Researcher: A phenylalanine at the end of a helix marks this site, alongside another helix and a strand. The target is a fluoroacetyl-CoA-specific thioesterase-like domain-containing protein from Thermotogota, and the binder is a nanobody, numbered sequentially rather than by an antibody scheme.

Target: MTNLELLRGQSKTVERVVDESCLWNEDQEMAMFSYASTSGLSALVFHVAYEMIQPFLDENEVSVVIAADVRHISPVHVSERLAVGVKVIDIQDNRIKMRGVIMKGESKVLEMEFVRAVVSRNYLRRISIEKTT

Starting nanobody: QVQLQESGGGLVQAGGSLRLSCAASGYTSSIQVMGWYRQAPGKEREFVAAIYRDGDTNYADSVKGRFTISRDNAKNTVYLQMNSLKPEDTAVYYCAAIVRSPDGRAYWGQGTQVTVSS

Folding the sequences together gives this model.
Amino acid sequence: MTNLELLRGQSKTVERVVDESCLWNEDQEMAMFSYASTSGLSALVFHVAYEMIQPFLDENEVSVVIAADVRHISPVHVSERLAVGVKVIDIQDNRIKMRGVIMKGESKVLEMEFVRAVVSRNYLRRISIEKTT
Amino acid sequence: QVQLQESGGGLVQAGGSLRLSCAASGYTSSIQVMGWYRQAPGKEREFVAAIYRDGDTNYADSVKGRFTISRDNAKNTVYLQMNSLKPEDTAVYYCAAIVRSPDGRAYWGQGTQVTVSS
């Protein structure tokens, strides 16, 4: 049995406080109202998924997001406390299909479906070195 | 090398409780995750619960709120407290340890039978 298959059916929910890294600041006037951006909220989901998956990978492996379908359902602000949940839906080869959700109390803030691919750290390192030479 | 020894299985009526134990021995400092998987006859092995080195816990949806995984680091032992048991929880329960290594190895216990009668 591969270690990836051990992730099948797993889910994780954590609490996160929205910090300044999530600030929606595309519009300078609206930045004063401290809304969180869709991309900032998405990163919270991606990071929780990373933490769940990485301990099951070997030393030369890392998971990366390669696709995401996001719905930002309701606004939230920086400093708010949210529940961030992720769930493994399917595993095929080196691909992990996942769902994510962000809740504020009983209200849904954001939901997504996304795919993480397990790739070689050595491969990524080699590509970066070759680009700079 | 990691060896895992499960205990605590048995026969219990629906609504009852059991506590499973999994004692780890050998090279336990390499363990990143310990957890429980179960396999009912004719079904694939499925995830039940996991506890990470940092203390985070994950549960399958079917057991959330009923099962609790915990760890005693002094004894290198992981527990699964199973409450409000249902007939569909009937399975062989396996302890697993996921270690960090170049080969990404998982270690398994022998399994312990849990039977929930209706």
């Amino acid at each position: 049995m591969t270690n990836l298959e051990l992730l099948r059916g797993q889910s994780k929910t954590v609490e996160r406080v929205v910090d300044e890294s999530c600030l929606w600041n595309e519009d300078q006037e609206m930045a004063m109202f401290s809304y969180a951006s869709t991309s900032g909220l998405s990163a919270l989901v991606f990071h929780v998924a990373y933490e769940m998956i990485q301990p099951f990978l070997d030393e030369n492996e890392v998971s990366v997001v390669i696709a995401a379908d996001v719905r930002h359902i309701s606004p939230v602000h920086v400093s708010e406390r949210l529940a961030v949940g992720v769930k493994v839906i399917d595993i095929q080869d080196n691909r992990i299909k996942m769902r994510g959700v962000i809740m504020k109390g009983e209200s849904k803030v954001l939901e997504m479906e996304f795919v993480r691919a397990v790739v070689s750290r050595n491969y990524l390192r080699r590509i970066s070195i070759e680009k700079t030479t | 090398q990691v060896q895992l020894q499960e205990s605590g299985g048995g026969l219990v009526q629906a609504g009852g409780s059991l506590r499973l134990s999994c004692a780890a021995s050998g090279y336990t400092s390499s363990i990143q995750v310990m957890g429980w998987y179960r396999q009912a006859p004719g079904k694939e092995r499925e995830f039940v619960a996991a506890i990470y080195r940092d203390g985070d816990t994950n549960y399958a949806d079917s057991v959330k709120g009923r099962f609790t995984i915990s760890r005693d680091n002094a004894k290198n032992t992981v527990y699964l407290q199973m409450n409000s048991l249902k007939p569909e929880d009937t399975a062989v329960y396996y302890c697993a340890a996921i270690v960090r290594s170049p080969d990404g190895r998982a270690y398994w216990g022998q399994g312990t039978q849990v039977t929930v009668s209706s």

Modeller: None of these binders has been made or assayed; structures and outcomes alike are predictions. Each design mutates the template, meaning the best binder so far, and is compared with it.

Researcher: The binder's Tyr52, in CDR2, lies against the target's Met52, Pro55 and Phe56 and hydrogen-bonds to the Met52 backbone. What does Y52L do to affinity?

Modeller: It lowers predicted affinity. Leucine keeps only the Pro55 contact, and the binder's Asn58 loses its hydrogen bond to the target's Gln10. Spanning this patch probably takes tyrosine's ring and hydroxyl.

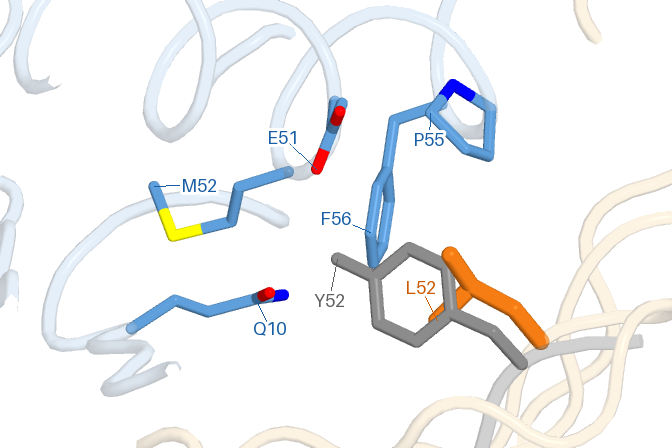
Y52L near the target's Gln10, Met52, Pro55 and Phe56, with the old side chain gray, the new one orange and target residues blue. Each close-up shows one of several predicted models, with close polar atoms joined by dashes; only those that persist from model to model count as bonds in the text.

Researcher: Asp103, in CDR3, has no steady contact with the target. Is binding stronger or weaker with D103G?

Modeller: Neither; it is predicted to be about equal. The binder's backbone at 103 and 104 gains hydrogen bonds to the target's Asp58, perhaps offset by glycine's flexibility. The template stays.

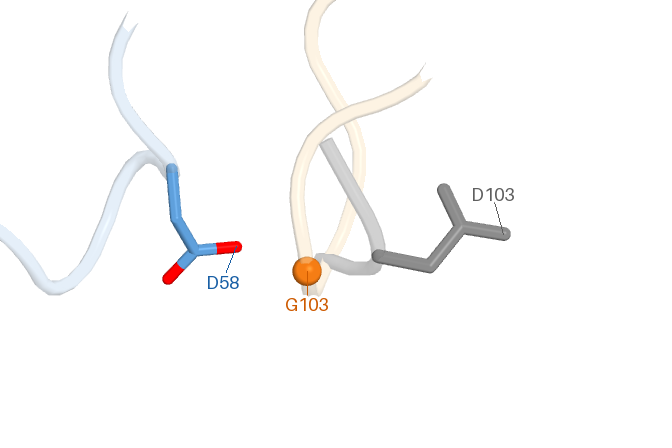
D103G beside the target's Asp58.

Researcher: Arg100, also in CDR3, rests against the target's Glu59. Is R100K predicted to improve on the template?

Modeller: No, it is roughly equal. Lysine still meets Glu59, and the binder's Tyr52 gains a hydrogen bond to the target's Gln10. One long, positive side chain apparently substitutes for the other.

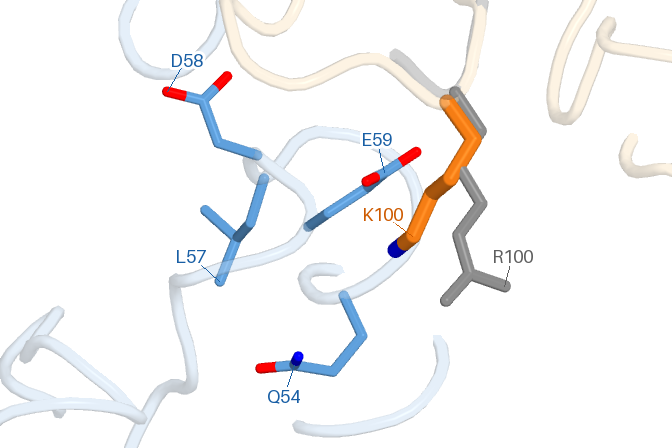
R100K with the target's Gln54, Leu57, Asp58 and Glu59.

Researcher: Asp56, in CDR2, forms a salt bridge with the target's Lys12 but sits near its like-charged Glu51. The backbone of CDR3's Gly104 hydrogen-bonds to the target's Asn3. Does D56F+G104A bind better?

Modeller: No, it is predicted to bind worse. Phenylalanine touches Lys12 without the salt bridge, and the binder's Tyr59 and Lys64 lose hydrogen bonds to the target's Ser11. Ala104 keeps the Asn3 bond and reaches the target's Leu57 and Asp58. Losses along the strand may outweigh those gains, but this pair cannot separate the effects.

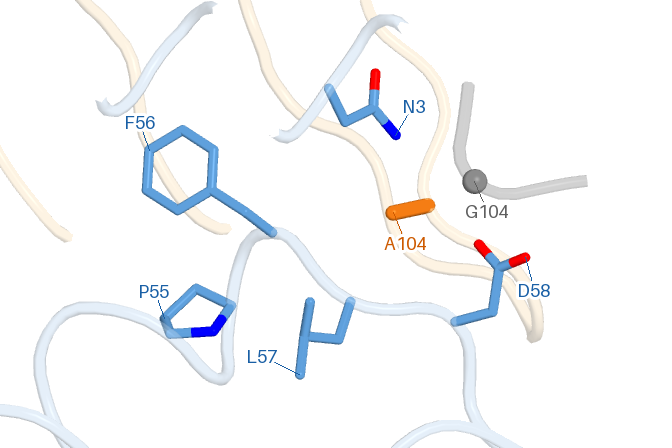
G104A with the target's Asn3, Phe56, Leu57 and Asp58.

Researcher: Tell me whether D56I, replacing that same salt-bridging aspartate, affects binding.

Modeller: It seems to: modelled binding weakens. Isoleucine still touches the target's Lys12, while the binder's Asn58 loses its bond to the target's Gln10. Nonpolar contact probably cannot make up for the charge pairing.

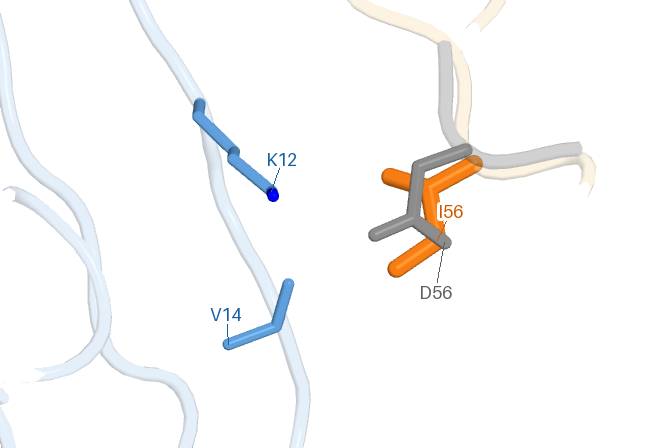
D56I beside the target's Lys12 and Val14.

Researcher: Ile98, in CDR3, sits against the target's Phe56. What does I98A do to affinity?

Modeller: Nothing meaningful; predicted affinity holds steady. Alanine touches the target's Phe56 and Asn3, and the binder's backbone at 99 and 104 makes new hydrogen bonds to Asn3. These may compensate for the smaller side chain and some lost CDR2 packing.

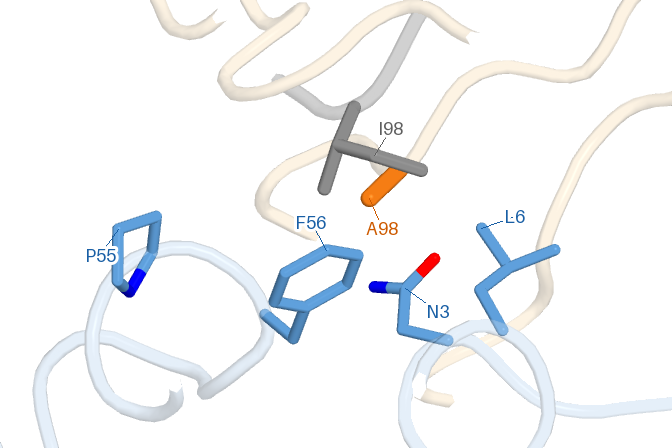
I98A among the target's Asn3, Leu6, Pro55 and Phe56.

Researcher: And with I98L, at that same contact with the target's Phe56, is binding stronger or weaker?

Modeller: Far weaker, in the prediction. The binder cannot be placed reliably, so there are no new contacts to interpret. Leucine matches isoleucine in size, which suggests its different branching fits poorly.

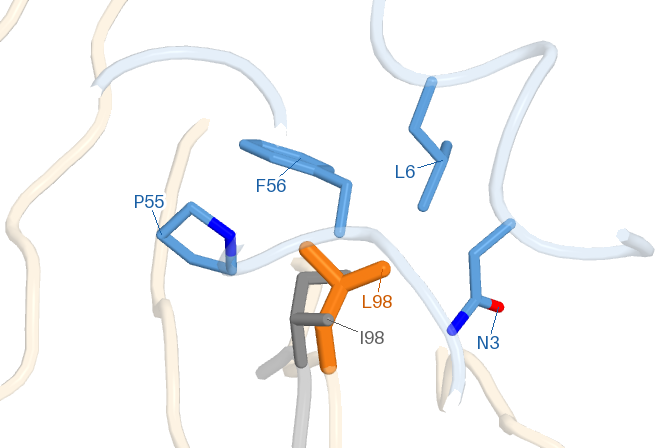
I98L among the target's Asn3, Leu6, Pro55 and Phe56.

Researcher: Asn58, in CDR2, hydrogen-bonds to the target's Gln10 and lies along Ser11 and Lys12. Is N58T predicted to be an improvement?

Modeller: Yes, and it becomes the template. Threonine keeps the Gln10 bond and the Lys12 contact. The binder's Tyr52 now bonds to Gln10 too, and its Tyr59 pairs backbone to backbone with Ser11. Threonine favors extended backbones, which may help align CDR2 with the target's strand.

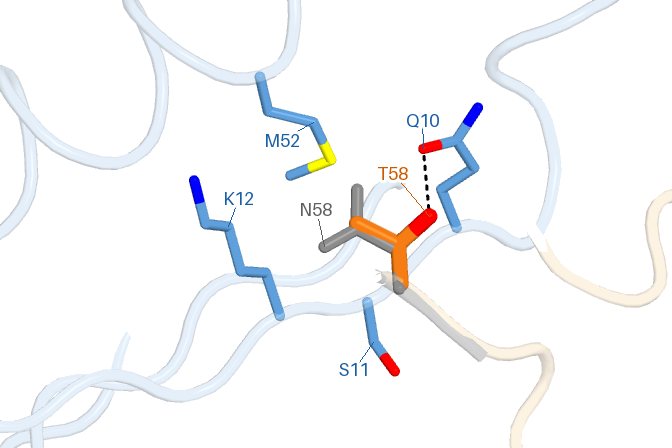
N58T with the target's Gln10, Ser11, Lys12 and Met52.

Researcher: In this template, the binder's Asp103 just grazes the target's Asp58. Does D103G make it bind better here?

Modeller: No, predicted binding stays about the same. Glycine's backbone again hydrogen-bonds to Asp58, and the binder's aspartate side chain again looks dispensable.

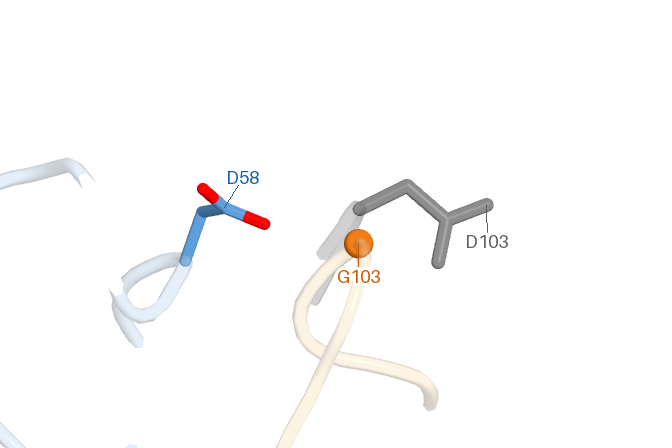
D103G next to the target's Asp58.

Researcher: The binder's Ile98 contacts the target's Phe56, while its Arg100 now only brushes the target's Glu59. Tell me whether I98S+R100E affects binding.

Modeller: It seems to: predicted binding weakens greatly, and no dependable bound arrangement emerges. Serine brings a polar group to a nonpolar contact, and glutamate brings negative charge toward the target's Asp58 and Glu59. Either or both could be responsible.

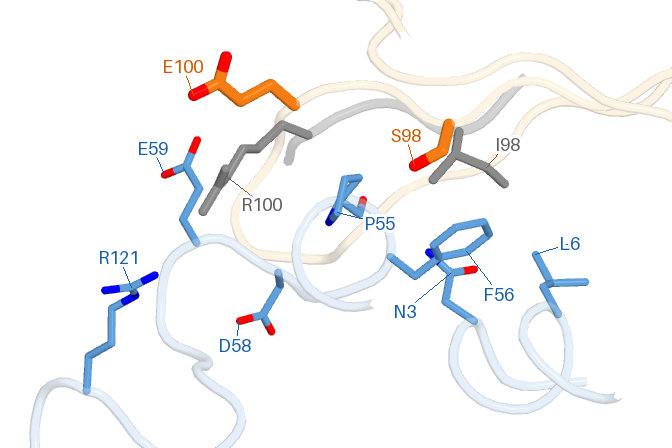
I98S+R100E laid onto the earlier design's pose, near the target's Leu6, Phe56, Asp58 and Glu59.

Researcher: Ala106, in CDR3, makes only faint contact with the target's Asn3 and Leu6. What does A106Q do to affinity?

Modeller: It lowers predicted affinity sharply. Glutamine settles against Leu6, but the binder's Val33 loses contact with the target's Pro55, and its Tyr59 loses backbone pairing with the target's Ser11. The binder may shift as a whole, though the local contacts don't explain so large a drop.

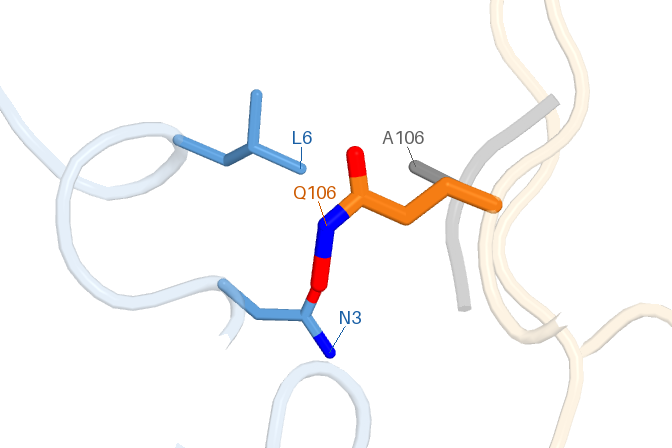
A106Q beside the target's Asn3 and Leu6.

Researcher: The binder's neighboring Arg105 only skims the target's Asn3. Stronger or weaker with R105T?

Modeller: Neither; computed binding is about equal. Threonine touches Asn3 just as lightly, so this side chain probably contributes little.

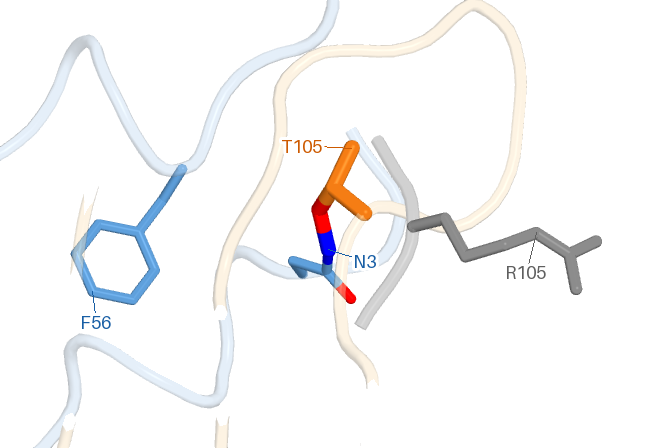
R105T with the target's Asn3 and Phe56.

Researcher: The binder's Asp56 still pairs with the target's Lys12, and its Arg100 lightly touches the target's Glu59. Is D56Y+R100I predicted to improve on the template?

Modeller: No, it is a large step backward. Tyrosine touches Lys12 and hydrogen-bonds to the target's backbone at Ser11 and Thr13, while isoleucine meets the target's Pro55. But the salt bridge goes, as do the bond from the binder's Thr58 to Gln10 and its Tyr59 backbone pairing. A disturbed hold on the strand is plausible, though neither mutation is isolated.

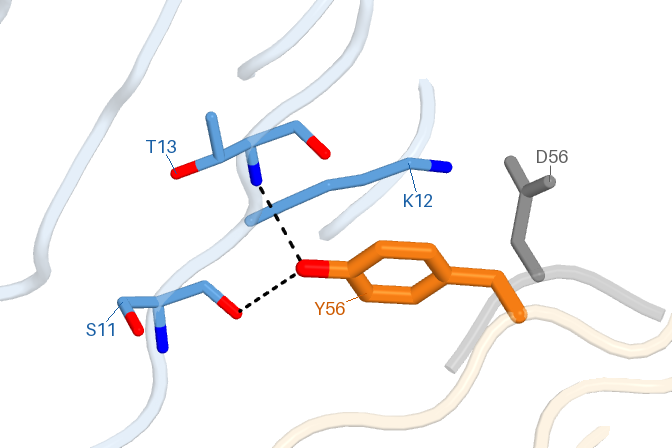
D56Y along the target's Ser11, Lys12 and Thr13.

Researcher: The template's Thr58 hydrogen-bonds to the target's Gln10 and touches Lys12. Does T58V bind better?

Modeller: No, it is expected to bind worse. Valine lies against the target's Ser11 and Lys12 but loses the Gln10 bond. Its shape is nearly threonine's, so the hydroxyl probably matters, and branching alone seems insufficient.

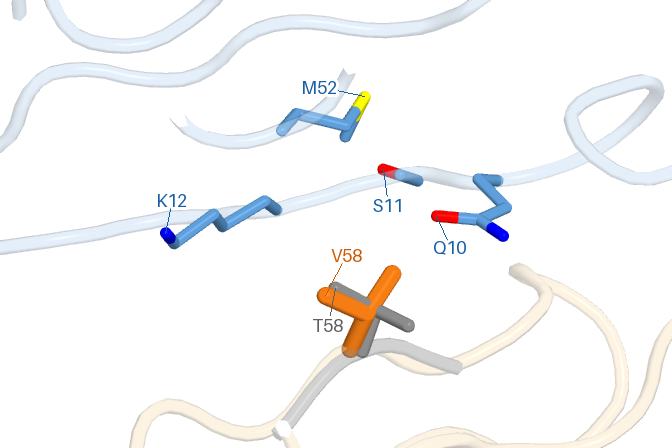
T58V with the target's Gln10, Ser11, Lys12 and Met52.

Researcher: The binder's Gly104 bonds through its backbone to the target's Asn3. Tell me whether G104A alone affects binding.

Modeller: It seems to: predicted binding improves, and G104A joins N58T in the template. Alanine keeps that bond, adds a backbone bond to the target's Asp58, and nestles against its Phe56 and Leu57. The binder's Arg100 also reaches the target's Pro55 and the Leu57 backbone. The methyl probably fills a small gap and steadies the loop. This points to D56F as the liability in the earlier pair, although that template differs.

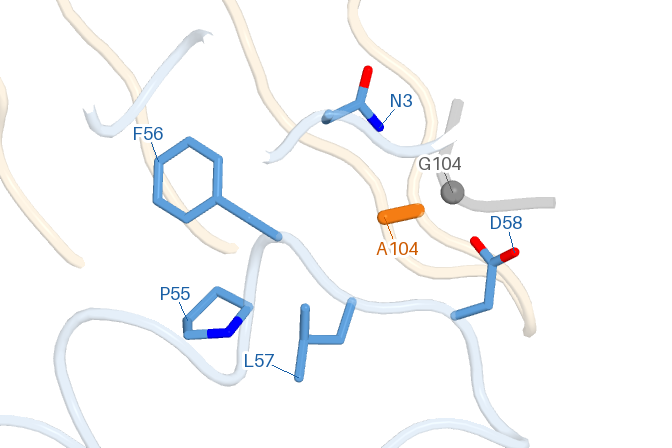
G104A among the target's Asn3, Pro55, Phe56, Leu57 and Asp58.

Researcher: Thr57, in CDR2, scarcely reaches the target's Lys12. What does T57Q do to affinity?

Modeller: Nothing meaningful is predicted. Glutamine only grazes the target's Ser11 and Lys12, so its extra length apparently finds no useful partner. Threonine stays.

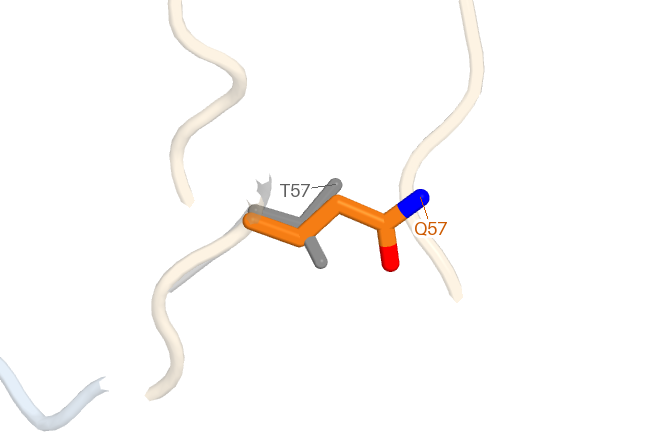
T57Q, with no target residue close enough to be drawn.

Researcher: The binder's Tyr59, in CDR2, pairs backbones with the target's Ser11, and its Ala106 still brushes the target's Asn3 and Leu6. Stronger or weaker with Y59R+A106Q?

Modeller: Stronger, by prediction, and both are kept. Arg59 retains the pairing and adds a backbone hydrogen bond to Ser11, although the binder's Lys64 loses its bond there. Gln106 touches Leu6 and hydrogen-bonds to Asn3 and the target's Met1 backbone. A106Q alone fares much worse on the earlier template, so its effect may depend on Ala104, Arg59 or both. Neither new mutation can take the credit alone.

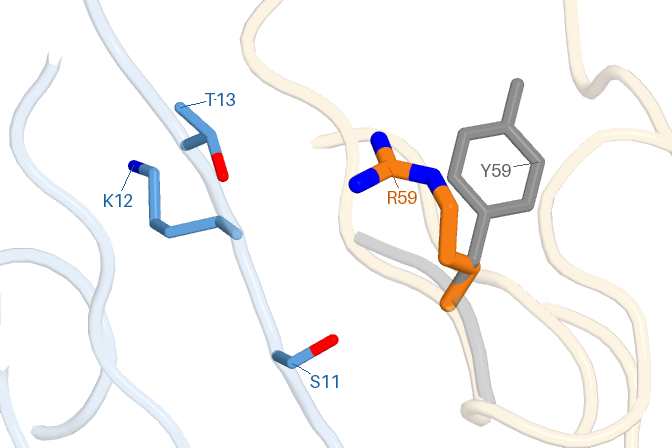
Y59R along the target's Ser11, Lys12 and Thr13.

Researcher: Which design comes out best overall?

Modeller: N58T+Y59R+G104A+A106Q, which is predicted to bind far better than the starting nanobody, with a confidently modelled interface.

Final sequence: QVQLQESGGGLVQAGGSLRLSCAASGYTSSIQVMGWYRQAPGKEREFVAAIYRDGDTTRADSVKGRFTISRDNAKNTVYLQMNSLKPEDTAVYYCAAIVRSPDARQYWGQGTQVTVSS

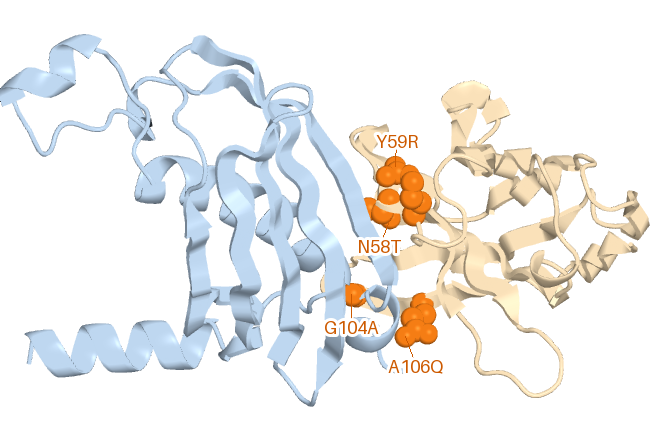
The whole final complex, with the target pale blue, the binder pale orange and side chains that differ from the start as orange spheres.

Researcher: What does this target want from a binder?

Modeller: The predictions favor closely fitted nonpolar contact around the target's Pro55 and Phe56, supplied by the binder's Val33, Tyr52, Ile98 and a small alanine at 104. The binder's Tyr37 and Trp108 cover the target's Leu6, though neither is varied here.

Along the target's strand they favor polar partners: aspartate at binder position 56 for Lys12, threonine at 58 for Gln10, and backbone pairing between 59 and Ser11. Glutamine at 106 can engage the target's N-terminus, but is favored only in the design that also carries Arg59 and Ala104. Binder positions 57, 103 and 105 tolerate the substitutions tried, as 100 does lysine.

The predictions argue against leucine at binder position 52 or 98, giving up the charge at 56 or the hydroxyl at 58, and combining serine at 98 with glutamate at 100. They favor adding CDR3 contacts while keeping CDR2's hold on the strand intact.